# A nanobody on the helical face of a RelE/ParE toxin

The surface this nanobody covers is mostly helical, with acidic side chains bordering a nonpolar patch. It belongs to a type II toxin-antitoxin system RelE/ParE family toxin from Oribacterium parvum. All structures and binding effects here are computed estimates, untested by experiment.

Target sequence: MTSNYQYNFTKKVETDLDEILSYISIELSNPDAAASFLKDLQAVLASICSVPKIGRIVDNEFLPNREIRKSLVGNYVLYYLPDIKEKRIYVLRILYGRRNLDELVREINHF

Starting nanobody: EVQLVESGGGVVQPGGSLRLSCVASRIDFSDFLTAWYRQTPGNQRDWLATITYLAKTNYADSVKGRFTVSRDNAKNTVYLQMNSLRPEDTALYYCRDLANDYWGQGTLVTVSS

Folding the sequences together gives this model.
Amino acid sequence: MTSNYQYNFTKKVETDLDEILSYISIELSNPDAAASFLKDLQAVLASICSVPKIGRIVDNEFLPNREIRKSLVGNYVLYYLPDIKEKRIYVLRILYGRRNLDELVREINHF
Amino acid sequence: EVQLVESGGGVVQPGGSLRLSCVASRIDFSDFLTAWYRQTPGNQRDWLATITYLAKTNYADSVKGRFTVSRDNAKNTVYLQMNSLRPEDTALYYCRDLANDYWGQGTLVTVSS
């Protein structure tokens, strides 16, 4: 019965996705790779919705919320927060590697 | 299930214009990446253009400057505006949902004098 979760995208994540897809399909001229990224993202989200704690906890001393988790989608990191009470997965960001962790910290603290 | 429906094809004279539409049923990620292709008899489908949900676009060199892809997210519709049409543009035109790898049925465009 752990598979009842549904995920939510923030506006920031919609922008993250559009930038990723634009980069792969347009700048790299590889729409098939962009489609593959989307399929991988769907599979990762399905796994998270089935087992909300499957992603590793983000271990950062500047984060006030210690429940934030991460999972890999290719070369990108999906950051999310499970809400056990509402049975929802809040997708916070999708970022290339770990280069934007400071920005994530600011976004989460404001979230 | 996922359904893509192209429309707007028809017969037009060289130099003319047509606007094709692709209406999609909304499912997971179906709106995020859409592409247009065309196919002539006996040939593979040729990629023409791609559009993201926030309307960032890319075009094949063969149609740059003549074709414009756009979208109306409120209507779940992607458009292909084709200007300065040539007989070589005669083909069956398809839209494709790249997230689910689904194709529409195609709409025929014929450019003849």

Numbering runs sequentially along each chain, without an antibody scheme. Every substitution is in the binder, and each step is compared with the baseline, the best design so far.

## The three loops and their footing

Is binding preserved, improved or reduced following T52R/D101Q? Reduced, the prediction says, with no reliable pose. In the baseline, binder Thr52 hydrogen-bonds to target Asp18 and rests against Ser22, while binder Asp101 only grazes target Lys39. Arginine complements an acid but may be too long for this spot.

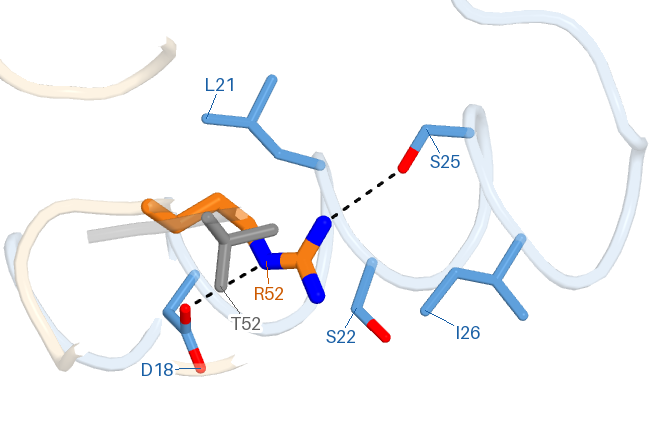
T52R beside target Asp18, Leu21 and Ser22, with the old side chain gray, the new one orange and target residues blue. In every panel, a dashed line is a polar contact in that particular model; the text counts only contacts that most of the models share.

How would you describe the impact of F29I/K56E? Strongly negative, most likely, and the placement becomes uncertain. Binder Phe29 had covered target Phe9, Leu38, Leu41, Gln42 and Leu45, and binder Lys56 had a salt bridge to target Asp18. A smaller hydrophobe and a reversed charge could each be costly.

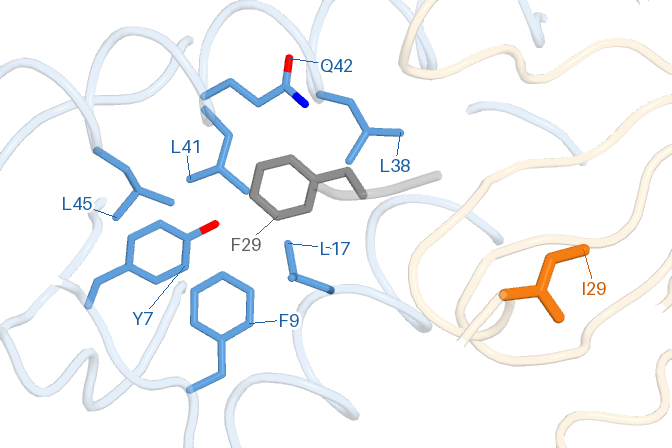
F29I, laid onto the baseline's pose, among target Phe9, Leu38, Leu41 and Leu45.

If T50S/L98N went in, would the complex be more or less stable? Less stable, by prediction, and without a dependable pose. Binder Thr50 hardly reaches the target, but Leu98 lies against target Ala35, a nonpolar contact that asparagine probably suits poorly.

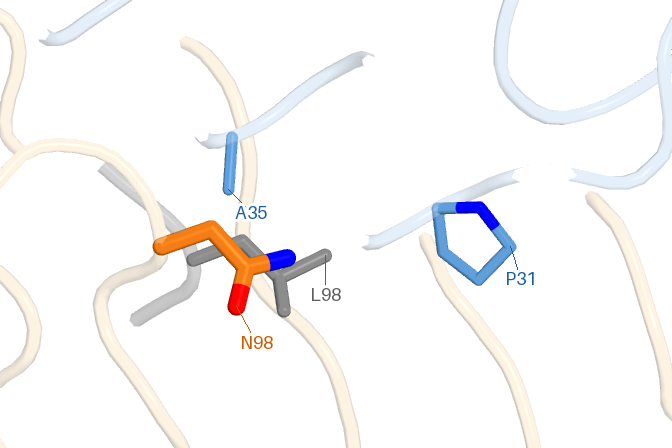
L98N next to target Pro31 and Ala35.

What happens to binding following F32W/D101I? It is predicted to weaken, again with no trustworthy pose. Binder Phe32 had nestled against target Leu17 and Leu21, where tryptophan may be too bulky, although the loss of the binder's Asp101 could also matter.

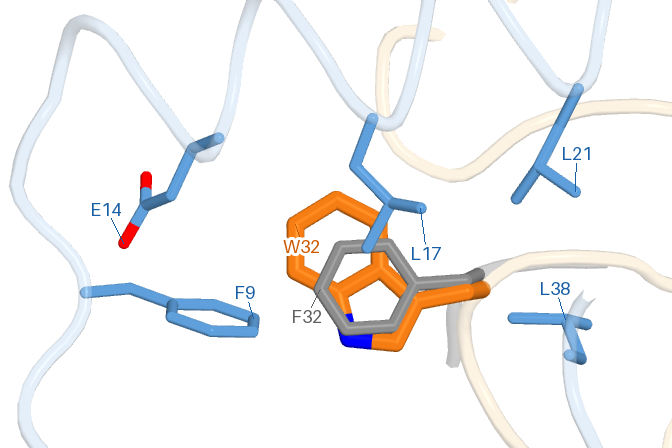
F32W near target Phe9, Leu17 and Leu21.

## The acidic helix and the Gln42 edge

What is the impact of K56N/N58G? Positive, most likely, so this becomes the baseline. Binder Asn56 replaces the salt bridge with hydrogen bonds to target Asp18 and Ser22, while Gly58 largely releases target Ile26. Elsewhere, binder Thr52 settles against target Asp18 and Ala99 gains a backbone hydrogen bond to target Gln42, though binder Phe29 leaves target Leu38. The benefit may come from this resettling.

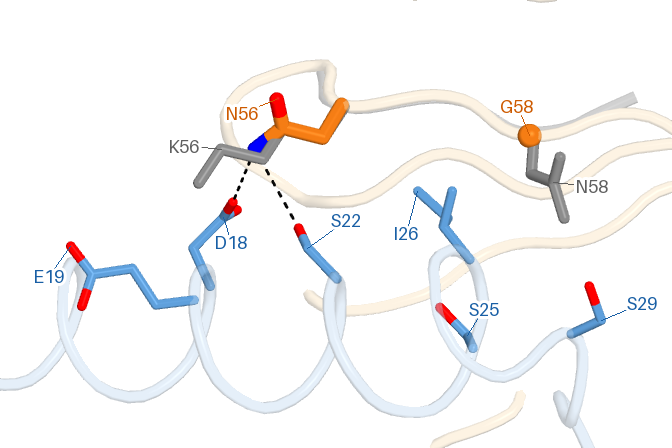
K56N/N58G facing target Asp18, Ser22 and Ile26.

Would D31K/A99G make the complex more or less stable? More stable in the model, and both substitutions are carried forward. Binder Asp31 had no steady partner, whereas Lys31 forms a salt bridge with target Glu14. Binder Gly99 keeps the backbone bond to target Gln42 but gives up target Leu38, which binder Phe29 regains. Better charge pairing and extra room may both help.

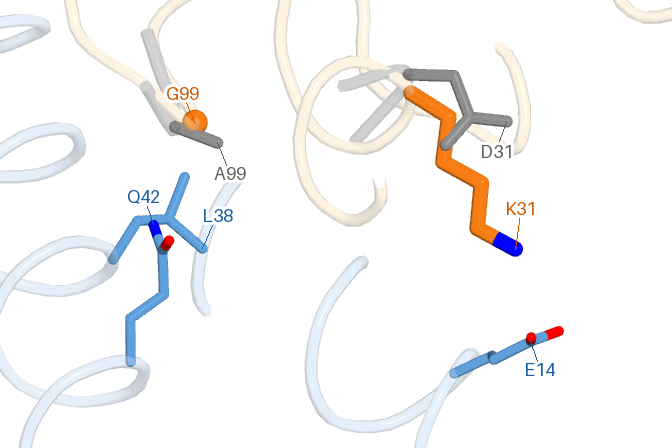
D31K/A99G with target Glu14, Leu38 and Gln42.

Is binding preserved, improved or reduced following K31R/N56R/N100D? Reduced, by prediction, so the baseline stands. Binder Arg31 still pairs with target Glu14, and Arg56 trades hydrogen bonds for salt bridges to target Asp18 and Glu19. Binder position 100 still only brushes target Gln42, and binder Thr52 loses target Leu21. These contacts do not readily explain the decline.

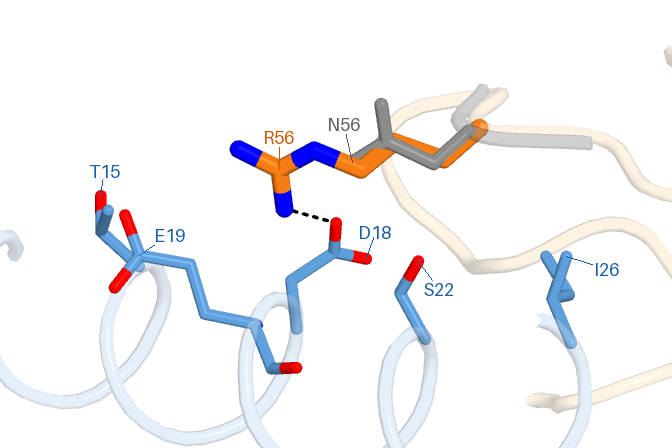
N56R beside target Asp18, Glu19 and Ser22.

How would you describe the impact of L33I/T57S/G99L? Negative, most likely. Binder Ile33 keeps target Leu21 but loses Ser25 and Leu38, while position 57 stays peripheral. Binder Leu99 reaches target Leu38 without the backbone bond to Gln42. Meanwhile, binder Phe29 loses target Phe9, Leu38 and Leu41, suggesting that a large residue at 99 crowds it.

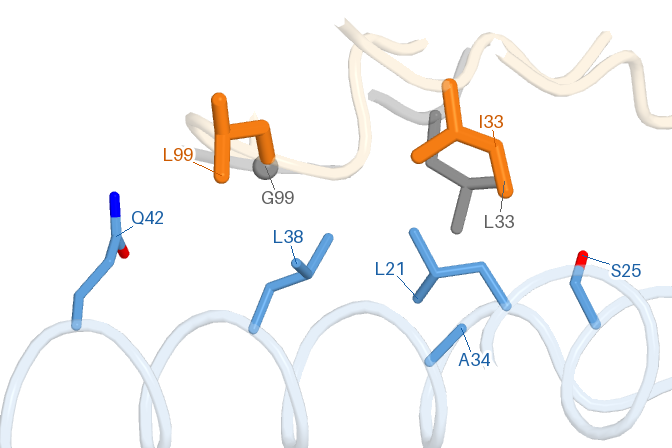
L33I/G99L near target Leu21, Ser25, Leu38 and Gln42.

With L54F/N100Y, would the complex be more or less stable? About equally stable in the model, so neither is kept. Binder Phe54 retains the backbone bond to target Asp18 and spreads onto Glu14 and Thr15, while binder Tyr100 leans on target Gln42. Perhaps offsetting this, binder Asn56 loses its hydrogen bond to target Ser22, and binder Thr52 leaves target Leu21.

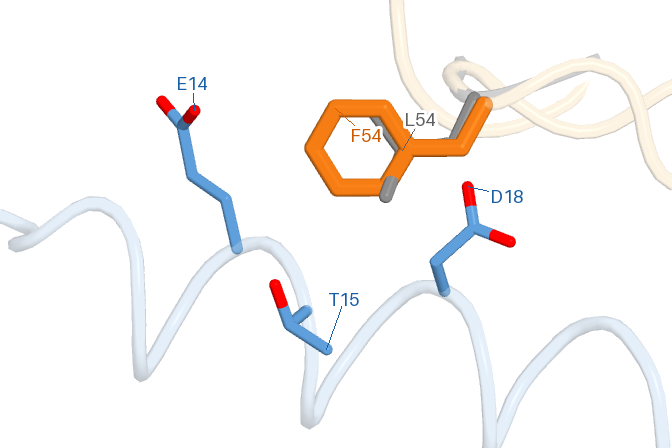
L54F alongside target Glu14, Thr15 and Asp18.

## The nonpolar patch and its borders

How does binding fare following F32V/L33Y/T52K? It is predicted to fall sharply, with no convincing pose. In the baseline, binder Phe32 covers target Phe9 and Leu17, binder Leu33 fits among target Leu21, Ser25 and Leu38, and binder Thr52 bonds to target Asp18. Shrinking the first while enlarging the others plausibly spoils a close fit.

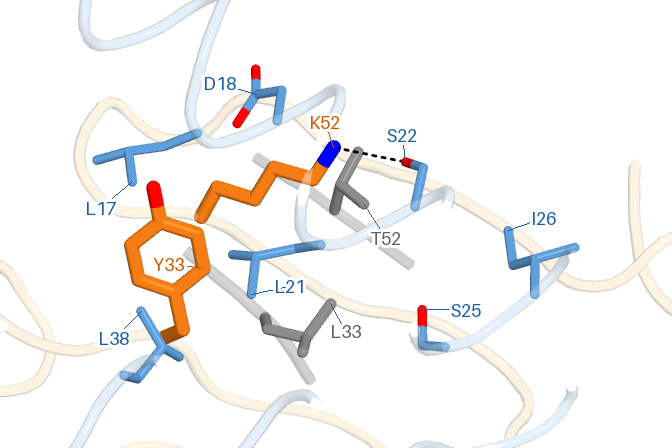
L33Y/T52K near target Asp18, Leu21, Ser25 and Leu38.

What impact would you expect from L54N/N56H/G99F? Strongly negative, most likely. Binder Asn54 adds a hydrogen bond to target Asp18, His56 keeps one there, and binder Asp101 gains a salt bridge to target Lys39. But binder Phe99 drops the backbone bond and lies on target Leu38 and Gln42, while binder Phe29 loses both, along with Leu41. The polar gains apparently cannot repay the disturbed packing.

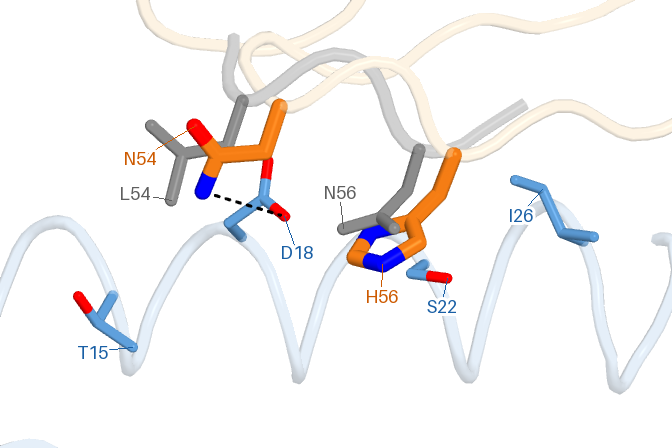
L54N/N56H facing target Thr15, Asp18 and Ser22.

If F32W/G58D/G99Y went in, would the complex be more or less stable? Much less stable, by prediction, and no pose is dependable. Bulky rings replace binder Phe32, beside target Phe9 and Leu17, and binder Gly99, beside target Gln42. Crowding is plausible, but the new acid at binder position 58 may contribute.

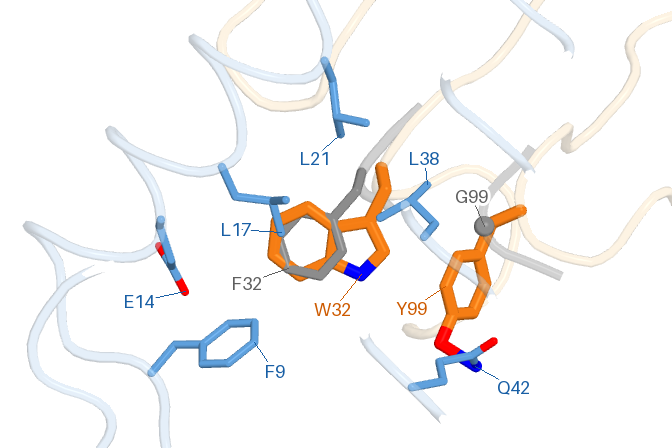
F32W/G99Y with target Phe9, Leu17, Leu38 and Gln42.

Is binding preserved, improved or reduced following K31H/G99Y? Reduced, in the model. Binder His31 loses the salt bridge to target Glu14. Binder Tyr99 keeps the backbone bond to target Gln42, hydrogen-bonds to Tyr7 and covers Leu38, yet binder Phe29 again loses target Phe9, Leu38 and Leu41. Contacts gained at 99 seem to come at that ring's expense.

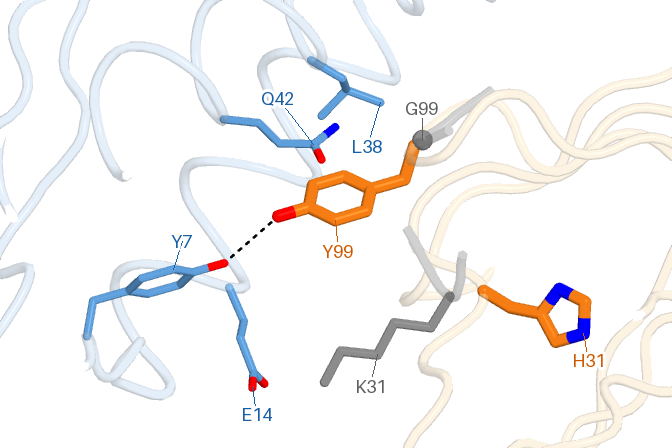
K31H/G99Y near target Tyr7, Glu14, Leu38 and Gln42.

## Around Glu14, Asp18 and Pro31

How would you describe the impact of F32Y/L54F/N56R? Positive, most likely, and all three join the baseline. Binder Tyr32 preserves the packing on target Phe9 and Leu17 and adds a hydrogen bond to Glu14. Binder Phe54 extends onto target Glu14, and Arg56 forms salt bridges with target Asp18 and Glu19. Phe54 and Arg56 appeared earlier in combinations that brought no gain, so the tyrosine hydroxyl is a tempting explanation, but no variant isolates it.

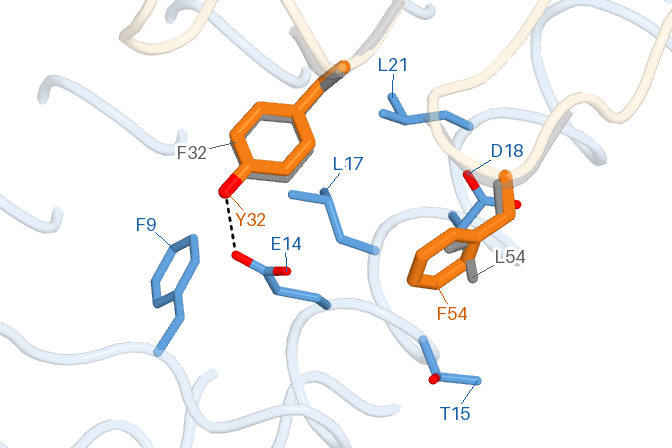
F32Y/L54F beside target Phe9, Glu14, Leu17 and Asp18.

Would T50F/F54K leave the complex more or less stable? Less stable, the model suggests. Binder Phe50 reaches beyond target Ile26 to Ser22, Ser25 and Pro31, while binder Leu33 loses target Ser25. Binder Lys54 hydrogen-bonds to target Thr15 but gives up the packing on Glu14. The binder's framework also gains contacts, so a broader interface need not fit better.

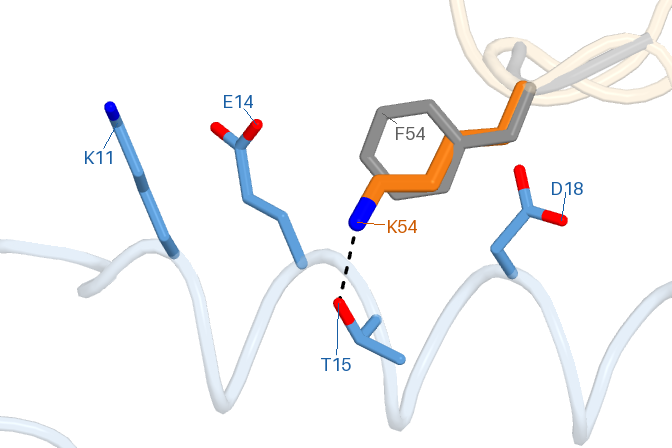
F54K near target Glu14, Thr15 and Asp18.

What becomes of binding following T50Y/R56K/L98Y? It is predicted to drop steeply, with no reliable placement. Binder Thr50 had rested on target Ile26, and binder Leu98 on target Pro31 and Ala35, where tyrosines may not fit. Lys56 keeps the charge but may not reproduce arginine's reach to both target Asp18 and Glu19.

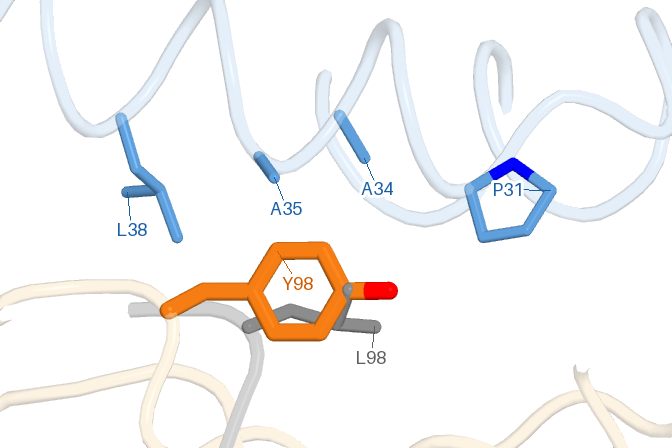
L98Y beside target Pro31, Ala34 and Ala35.

## The whole interface

The best design carries D31K/F32Y/L54F/K56R/N58G/A99G relative to the start. It is predicted to bind far better, with a confidently modeled interface.

Final nanobody: EVQLVESGGGVVQPGGSLRLSCVASRIDFSKYLTAWYRQTPGNQRDWLATITYFARTGYADSVKGRFTVSRDNAKNTVYLQMNSLRPEDTALYYCRDLGNDYWGQGTLVTVSS

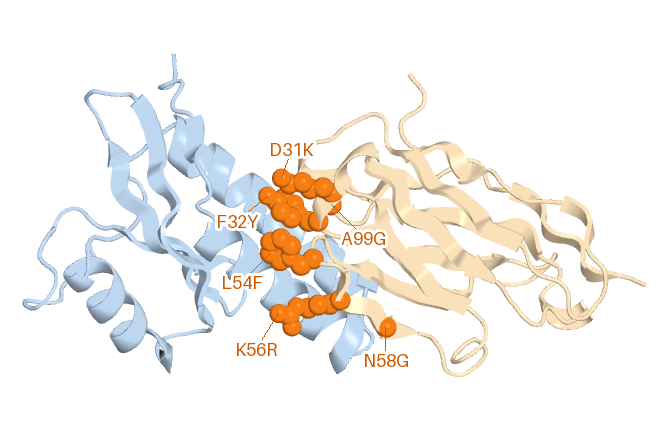
The final complex, with the target pale blue, the binder pale orange and side chains that differ from the start as orange spheres.

Because substitutions came in groups, preferences at single positions remain inferences. On the target's nonpolar patch, the predictions favor binder Phe29 over Phe9, Leu38 and Leu41, with Leu33 beside it and a tiny Gly99 offering its backbone to target Gln42. Binder Tyr32 suits the border, covering target Leu17 while bonding to Glu14.

Along the acidic helix, they favor binder Lys31 opposite target Glu14, a compact Thr52 and the backbones of Tyr53 and Phe54 at target Asp18, and a hydrogen-bond donor at 56, here arginine, accompanied by Gly58. Binder Leu98 against target Pro31 and Ala35, and binder Arg96 paired with target Asp32, complete the interface.

The predictions discourage large side chains at binder positions 50, 52 and 99, tryptophan or valine at 32, an acid at 56, and any added contact that costs Phe29 its packing.